Researcher: This site mixes exposed hydrophobic side chains with charged ones of both signs, so a binder has to cover the former without stranding the latter. The target is a bacteriophage lysin domain-containing protein from Candidatus Kaiserbacteria.

The target sequence is: MAKKPSLEILTSYLKTIENSVGSNLFRNLYFRIKGKTVDVLEDGDLSCANYVTAILHLFDLIKERHTTVVATIDDIVKSGWYEIKKPKRGALILWGFKKKDDGTQGRHRHVGFFIDSKNAISNDSAARSVARHHPTFGTFPNGEARRDILAYYWHDKLNQR

The starting minibinder is: MSLSEFLEEEPKLYRLVQMIKNGSSIEEIEKAFDEFSPEEIRETSPILEIAAEQIVDETGADPNKEEAQRFLLRVKRRIKNAQ

Co-folded model of the target and the binder:
């Protein structure tokens, strides 16, 4: 019997993530609030979840789009994502707070995609766009990462062809 | 307009958002919510929901993570009930 064509979900998903680098598509989200048009993402300052959930939603890997990390994590767990110890290309990364030069921390966790040991892709608040960057966000002189990786997540639909 | 610009015109909402961002106690934040009518909650619900969800994220080292999650559910319930 001739095999029917099938969707290459992982390949398509990875290509979409790679092609999103440099995009401003996820920078803004406007609501009509008390008669005014308001950008609740502050021109990209709060956009990491908006980016990630847009990609996941496109492939039916999450239930809804979200603007916050906490809502994103709640939905991915309910949608069948699970923690893995060793990252794979295309895994989700949950990062902790950014460590600053003065010893304080930023106030936001971060979410994005793992590519390899030297590369992640996320909506970077400094660039206000989707960027490729090191999974550590850089290191201090003592070698410590500027953000700790708190978890990697995987979904079994990405194992299929 | 930016969210910052909008909040400058909304001092009561700005105060609540700042209480949330600055880590006021959940009890204090709930009392501030009680000063909002159902109509006020409905009108500003996207901002209120985002701010409440950010409490959970901003307190990633919060010893009361489950309390913050219960607070978030209460905020979402108030927003839903105001519809």
């Amino acid at each position: 019997m001739a095999k029917k064509p099938s969707l290459e979900i992982l390949t398509s998903y990875l290509k979409t993530i790679e092609n999103s680098v440099g995009s401003n598509l996820f920078r803004n989200l406007y609501f009509r609030i008390k008669g005014k048009t308001v950008d609740v993402l502050e021109d990209g300052d709060l956009s990491c979840a908006n980016y990630v959930t847009a990609i996941l939603h496109l492939f039916d890997l999450i239930k809804e789009r979200h603007t916050t990390v906490v809502a994103t994590i709640d939905d991915i767990v309910k949608s069948g994502w699970y923690e893995i110890k060793k990252p794979k290309r295309g895994a989700l990364i949950l990062w902790g707070f950014k460590k600053k030069d003065d010893g304080t921390q930023g106030r936001h966790r971060h979410v994005g995609f793992f590519i390899d040991s030297k590369n992640a892709i996320s909506n970077d608040s400094a660039a206000r766009s989707v960027a490729r960057h090191h999974p550590t966000f850089g290191t201090f002189p003592n070698g410590e990462a500027r953000r700790d990786i708190l978890a990697y997540y995987w979904h079994d639909k990405l194992n299929q062809r | 307009m930016s969210l910052s610009e909008f909040l400058e015109e909304e001092p009561k909402l700005y105060r609540l958002v700042q209480m949330i961002k600055n880590g006021s106690s959940i009890e204090e934040i709930e009392k501030a919510f009680d000063e909002f009518s159902p109509e006020e909650i409905r009108e500003t619900s996207p901002i209120l929901e985002i701010a409440a969800e950010q409490i959970v994220d901003e307190t990633g080292a919060d010893p009361n993570k489950e309390e913050a999650q219960r607070f978030l559910l209460r905020v979402k319930r108030r927003i839903k009930n105001a519809q």

How does it sit?

Modeller: Its N-terminal loop lies along the target strand around Val38, while its third helix runs from target Ile33 toward Val70 and Arg109. The structures are predictions, and each binding change reflects a model's rating of that variant's interface, not a measurement.

Researcher: What do p.Ile47Arg and p.Glu58Asp do in the binder's third helix?

Modeller: Computed binding goes down sharply. Ile47 originally rests on target Ile33, and Glu58 pairs with target Arg107. The variant has no reliable pose, so new contacts are unknown, but a charge against Ile33 is a plausible cost.

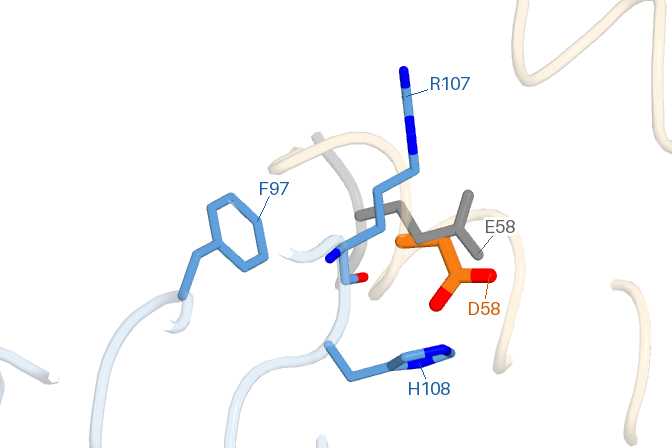
Binder p.Glu58Asp near target Phe97, Arg107 and His108, with the old side chain gray, the new one orange and target residues blue. These views use one predicted model apiece and draw its polar contacts as dashes; the text goes by what most predictions agree on, which may be fewer bonds.

Researcher: And p.Glu8Lys, p.Glu53Leu and p.Glu58Ser?

Modeller: The prediction is essentially unchanged, so the starting design stays. Loop position 8 makes no lasting contact either way. Leu53 still lies against target Thr68 and Val70 but cannot hydrogen-bond to Thr68, and Ser58 gives up the salt bridge to target Arg107. Those polar links seem dispensable, unless a new bridge from binder Glu43 to target Lys34 compensates.

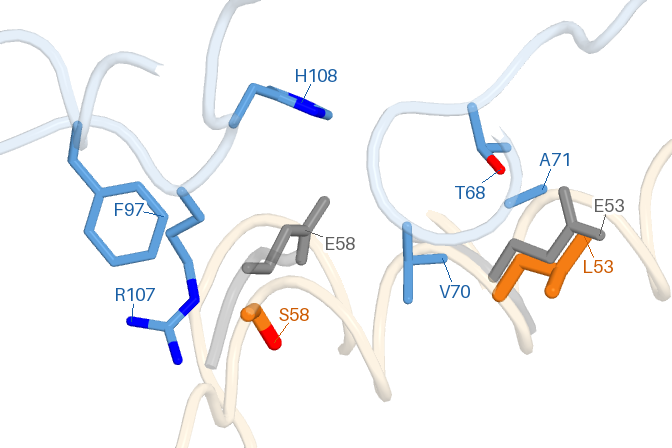
Binder p.Glu53Leu and p.Glu58Ser near target Thr68, Val70 and Arg107.

Researcher: What about p.Ile47Met, p.Asp57Met and p.Gly60Gln?

Modeller: They are predicted to destabilize the complex greatly, leaving no trustworthy pose. Loop residue Gly60 only grazes target Phe97 beforehand, but Asp57 covers target Val70 and pairs with Arg109. Methionine cannot supply that charge, and it also reshapes position 47, so the cause is unresolved.

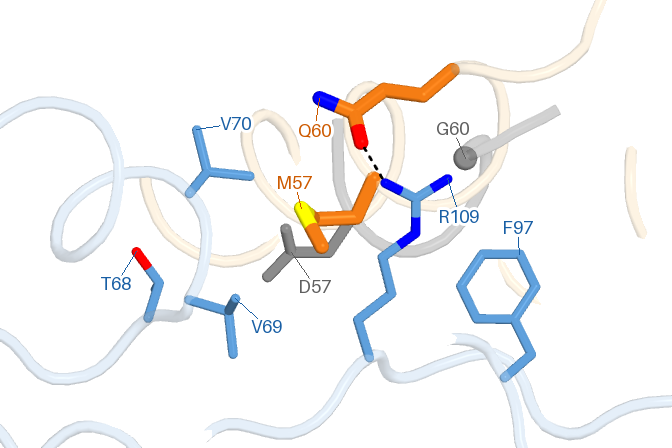
Binder p.Asp57Met and p.Gly60Gln near target Val70, Phe97 and Arg109.

Researcher: How does a step with p.Phe6Met, p.Glu58Asp and p.Gln69Pro fare?

Modeller: It comes out behind in the prediction. In the N-terminal loop, Met6 keeps the ring's contacts with target Ile33, Lys34 and Val38 but loses Lys36. Asp58 still bridges to target Arg107. Position 69 has no steady contact, though proline could strain the binder's fourth helix.

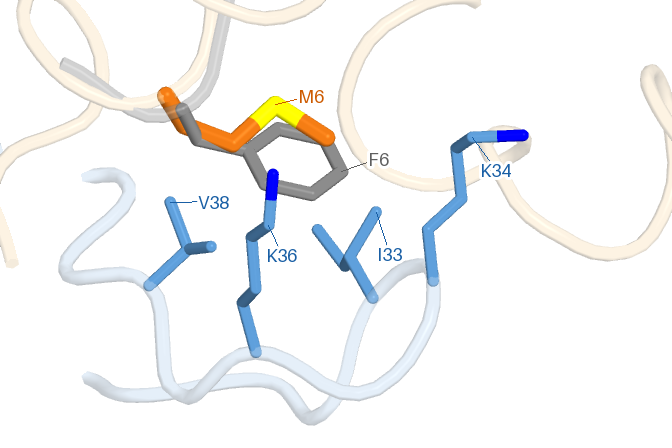
Binder p.Phe6Met near target Ile33, Lys34, Lys36 and Val38.

Researcher: And p.Phe6Leu with p.Glu43Ala?

Modeller: That pair is inferior by the score. Leu6 reaches only target Ile33 and Val38, losing both lysines. Ala43, in the third helix, still touches target Lys34 but offers no opposite charge. Either loss might matter.

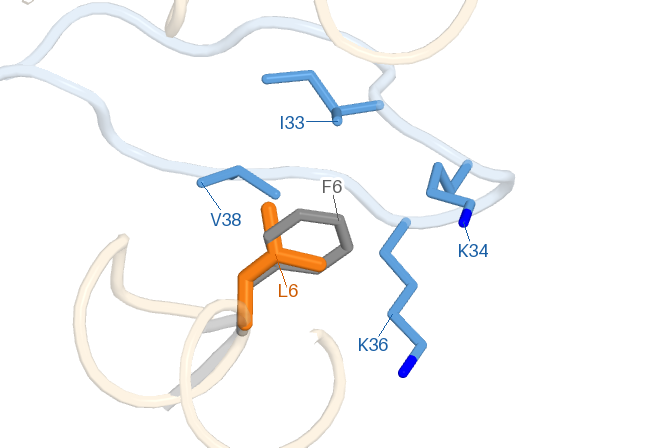
Binder p.Phe6Leu near target Ile33, Lys34, Lys36 and Val38.

Researcher: What happens with p.Glu9Asp and p.Glu43Asp?

Modeller: The predicted effect is positive, and both are carried forward. Loop residue Asp9 retains the salt bridge to target Lys36, and Asp43 stays against target Lys34. Shorter acids may lose less freedom on binding, but the unchanged contacts do not explain the gain.

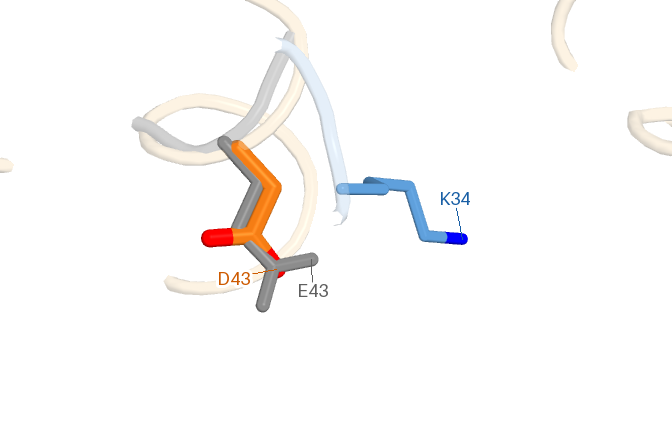
Binder p.Glu43Asp beside target Lys34.

Researcher: What about p.Thr44Tyr and p.Pro46Val in the third helix?

Modeller: They are predicted to stabilize the complex and join the best design so far. Thr44 only brushes target Ile33 and Lys34, whereas Tyr44 settles against Lys34, perhaps using its ring to cover the lysine's carbon chain. Val46 keeps target Phe31, gives up Ile33 and restores a backbone NH that proline lacks. Either substitution could be responsible.

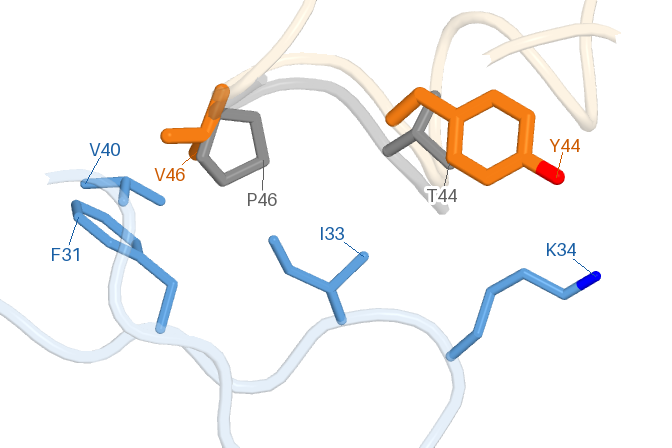
Binder p.Pro46Val and p.Thr44Tyr near target Phe31, Ile33 and Lys34.

Researcher: And p.Phe6Met, p.Glu10His and p.Ile47Lys?

Modeller: Computed binding goes down steeply, with no dependable pose. The step removes the acid through which loop residue Glu10 pairs with target Lys34, and replaces two hydrophobic partners of target Ile33, one with a charge. A positive lysine probably suits that patch poorly.

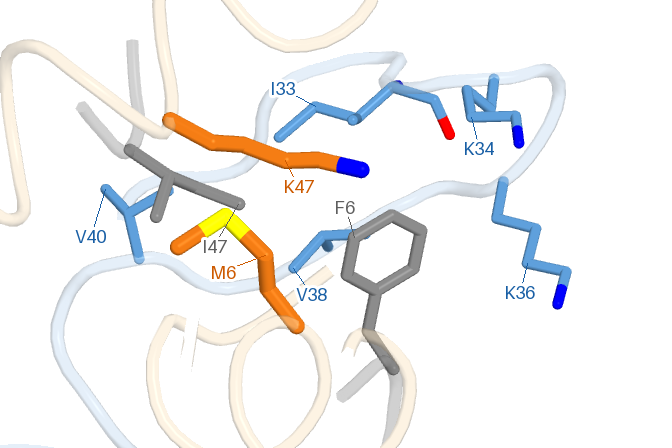
Binder p.Phe6Met and p.Ile47Lys, overlaid on the earlier pose, near target Ile33, Lys34 and Val38.

Researcher: What do p.Leu3Arg and p.Asp57Lys do?

Modeller: The predicted effect is strongly negative, and the binder shifts. Loop residue Arg3 keeps a backbone hydrogen bond to target Asp39 but loses leucine's contact with Val38. Lys57 abandons target Val69, Val70 and Arg109, merely skimming Gln105, while binder Val56 and Glu58 also lose their partners. Repulsion from Arg109 may dislodge this end of the helix.

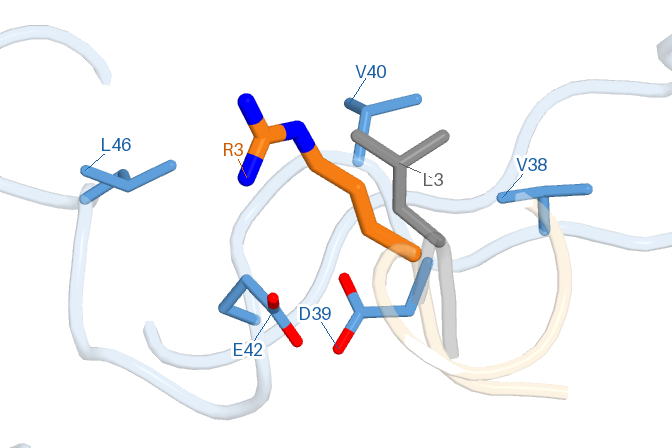
Binder p.Leu3Arg near target Val38, Asp39 and Glu42.

Researcher: How about p.Met1Gln, p.Phe6Met and p.Glu53Val?

Modeller: The variant is far inferior by the score and cannot be placed reliably. Beforehand, Met1 and Phe6 both lie on target Lys36 and Val38, and Glu53 hydrogen-bonds to target Thr68. The loop may lose its hold, and valine's branching near the backbone could disfavor the helix.

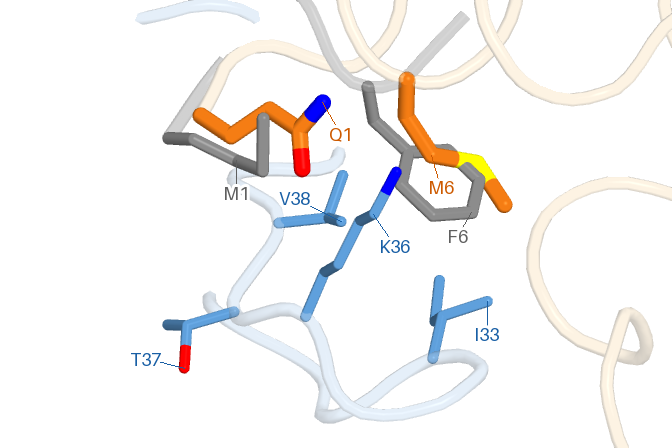
Binder p.Met1Gln and p.Phe6Met near target Ile33, Lys36 and Val38.

Researcher: And p.Glu10Arg, p.Val46Asn and p.Glu53Ile?

Modeller: These come out far behind in the prediction, again without a credible pose. Arg10 reverses the charge that pairs with target Lys34, and Asn46 makes the partner of target Phe31 polar. Ile53 cannot hydrogen-bond to target Thr68, but neither can leucine, which is tolerated in an earlier step, so that loss alone seems insufficient.

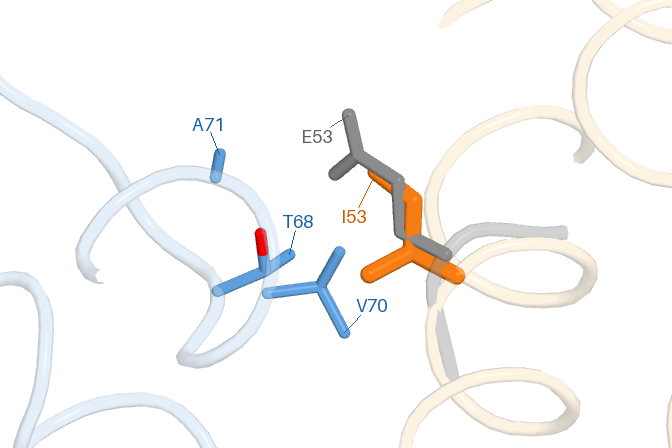
Binder p.Glu53Ile near target Thr68, Val70 and Ala71.

Researcher: What comes of p.Lys21Glu, p.Gln54Asn and p.Glu58Ala?

Modeller: Computed binding goes up, and all three are kept. Asn54 sits against target His108, which glutamine only grazes. Ala58 still touches target Arg107, without the salt bridge. In the first helix, position 21 remains marginally in contact with Arg107, but swapping positive for negative may suit this basic patch and offset the acid lost at 58.

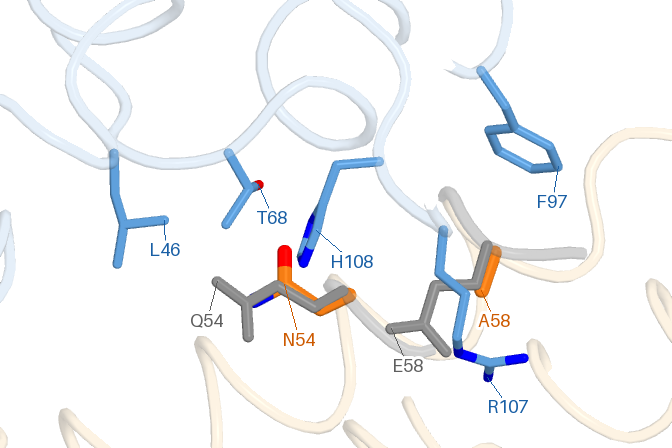
Binder p.Glu58Ala and p.Gln54Asn near target Phe97, Arg107 and His108.

Researcher: And p.Leu3Met, p.Asp43Arg and p.Ile50Asn?

Modeller: They are predicted to destabilize the complex. Met3 adds a contact with target Val40, but Arg43 brings a like charge close to target Lys34, and binder Tyr44 leaves that lysine. In the third helix, Asn50 gains a hydrogen bond to target Thr67 while losing isoleucine's packing on Val40. Repulsion and lost hydrophobic cover may outweigh the additions.

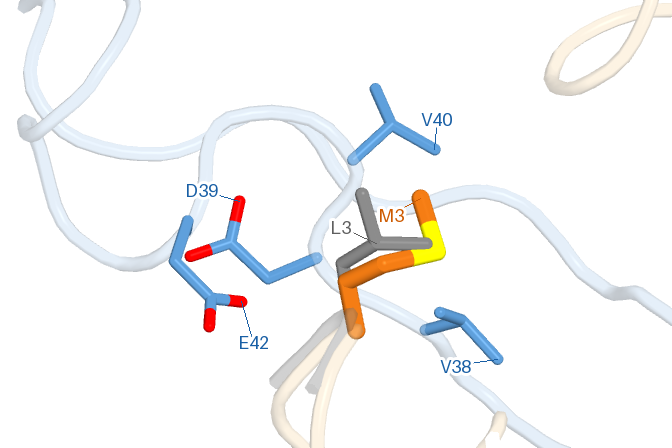
Binder p.Leu3Met near target Val38, Val40 and Glu42.

Researcher: What about p.Ile20Val and p.Asn64Asp?

Modeller: The predicted effect is neutral, and neither is kept from this step. Position 20, in the first helix, hydrogen-bonds to target Arg107 through its backbone, which valine does too. Position 64, in the fourth helix, has no steady target contact in either form.

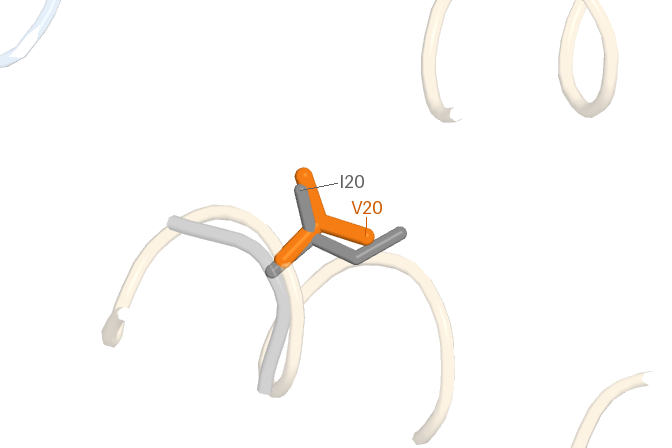
Binder p.Ile20Val, with no target residue close enough to be drawn.

Researcher: And p.Phe6Gln, p.Ile20Val and p.Ser24Glu?

Modeller: This variant is superior by the score and becomes the best design so far. Gln6 leaves target Ile33 and Lys36, keeps Val38 and hydrogen-bonds to the backbone of Asp39. Binder Leu7 now meets target Val38, while binder Met1 loses several contacts. Val20 only skims target Arg107, and loop position 24 has no steady partner before or after. Glutamine may reseat the loop through a bond that methionine and leucine side chains cannot offer, though its effect is not isolated.

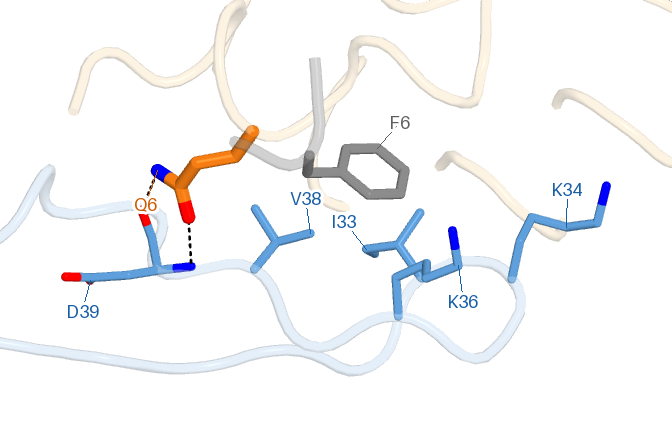
Binder p.Phe6Gln near target Ile33, Val38 and Asp39.

Researcher: What do p.Leu13Met, p.Ile47Thr and p.Asp57Glu do?

Modeller: Computed binding goes down, so they are dropped. Position 13, in the first helix, loses its faint contact with target Ile33, and the smaller, polar Thr47 hardly reaches that residue. Glu57 keeps its bonds to target Arg109 and adds contacts with Val69 and His108. Uncovering Ile33 is a plausible cost, although binder Leu7 and Ile50 lose some packing too.

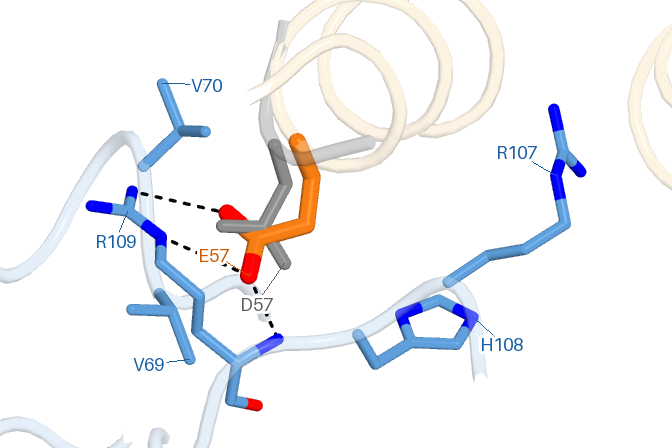
Binder p.Asp57Glu near target Val69, Val70, His108 and Arg109.

Researcher: Which design is best overall?

Modeller: The one from the step introducing p.Phe6Gln, p.Ile20Val and p.Ser24Glu. It also carries p.Glu9Asp, p.Glu43Asp, p.Thr44Tyr, p.Pro46Val, p.Lys21Glu, p.Gln54Asn and p.Glu58Ala. It comes out far ahead of the start in the prediction, with a confidently modelled interface, although binder Glu21 lies near the like charge of target Glu42.

Its sequence is: MSLSEQLEDEPKLYRLVQMVENGESIEEIEKAFDEFSPEEIRDYSVILEIAAENIVDATGADPNKEEAQRFLLRVKRRIKNAQ

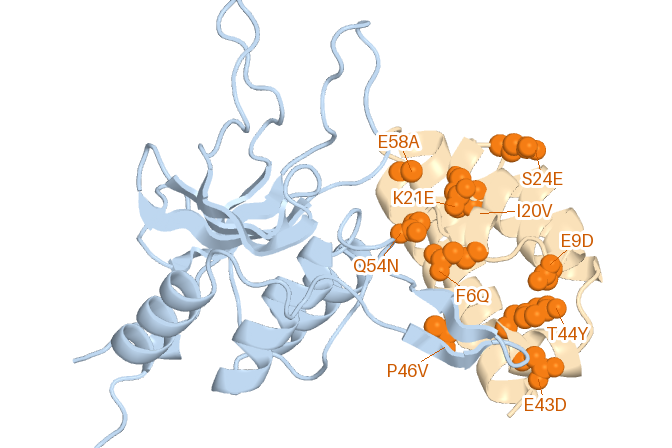
The final complex, with the target pale blue, the binder pale orange and side chains that differ from the start as orange spheres.

Researcher: What does this target want from a binder?

Modeller: The predictions favor hydrophobic cover in the middle, with Ile47 on target Ile33, Val46 on Phe31, and Ile50 and Leu3 on Val40. They favor acids at binder positions 9, 10 and 43 by target Lys36 and Lys34, with Tyr44 alongside, and Asp57 facing target Arg109. In the loop, Gln6 bonds to the target backbone while Leu7 covers Val38. Shorter side chains at 54 and 58 fit beside target His108 and Arg107, where a salt bridge from 58 appears optional.

They disfavor positive charges at binder positions 10, 43 and 57, polar residues at 46 and 50, valine or isoleucine at 53, and every replacement tried for Ile47. Because the substitutions come in groups, each of these preferences remains an inference.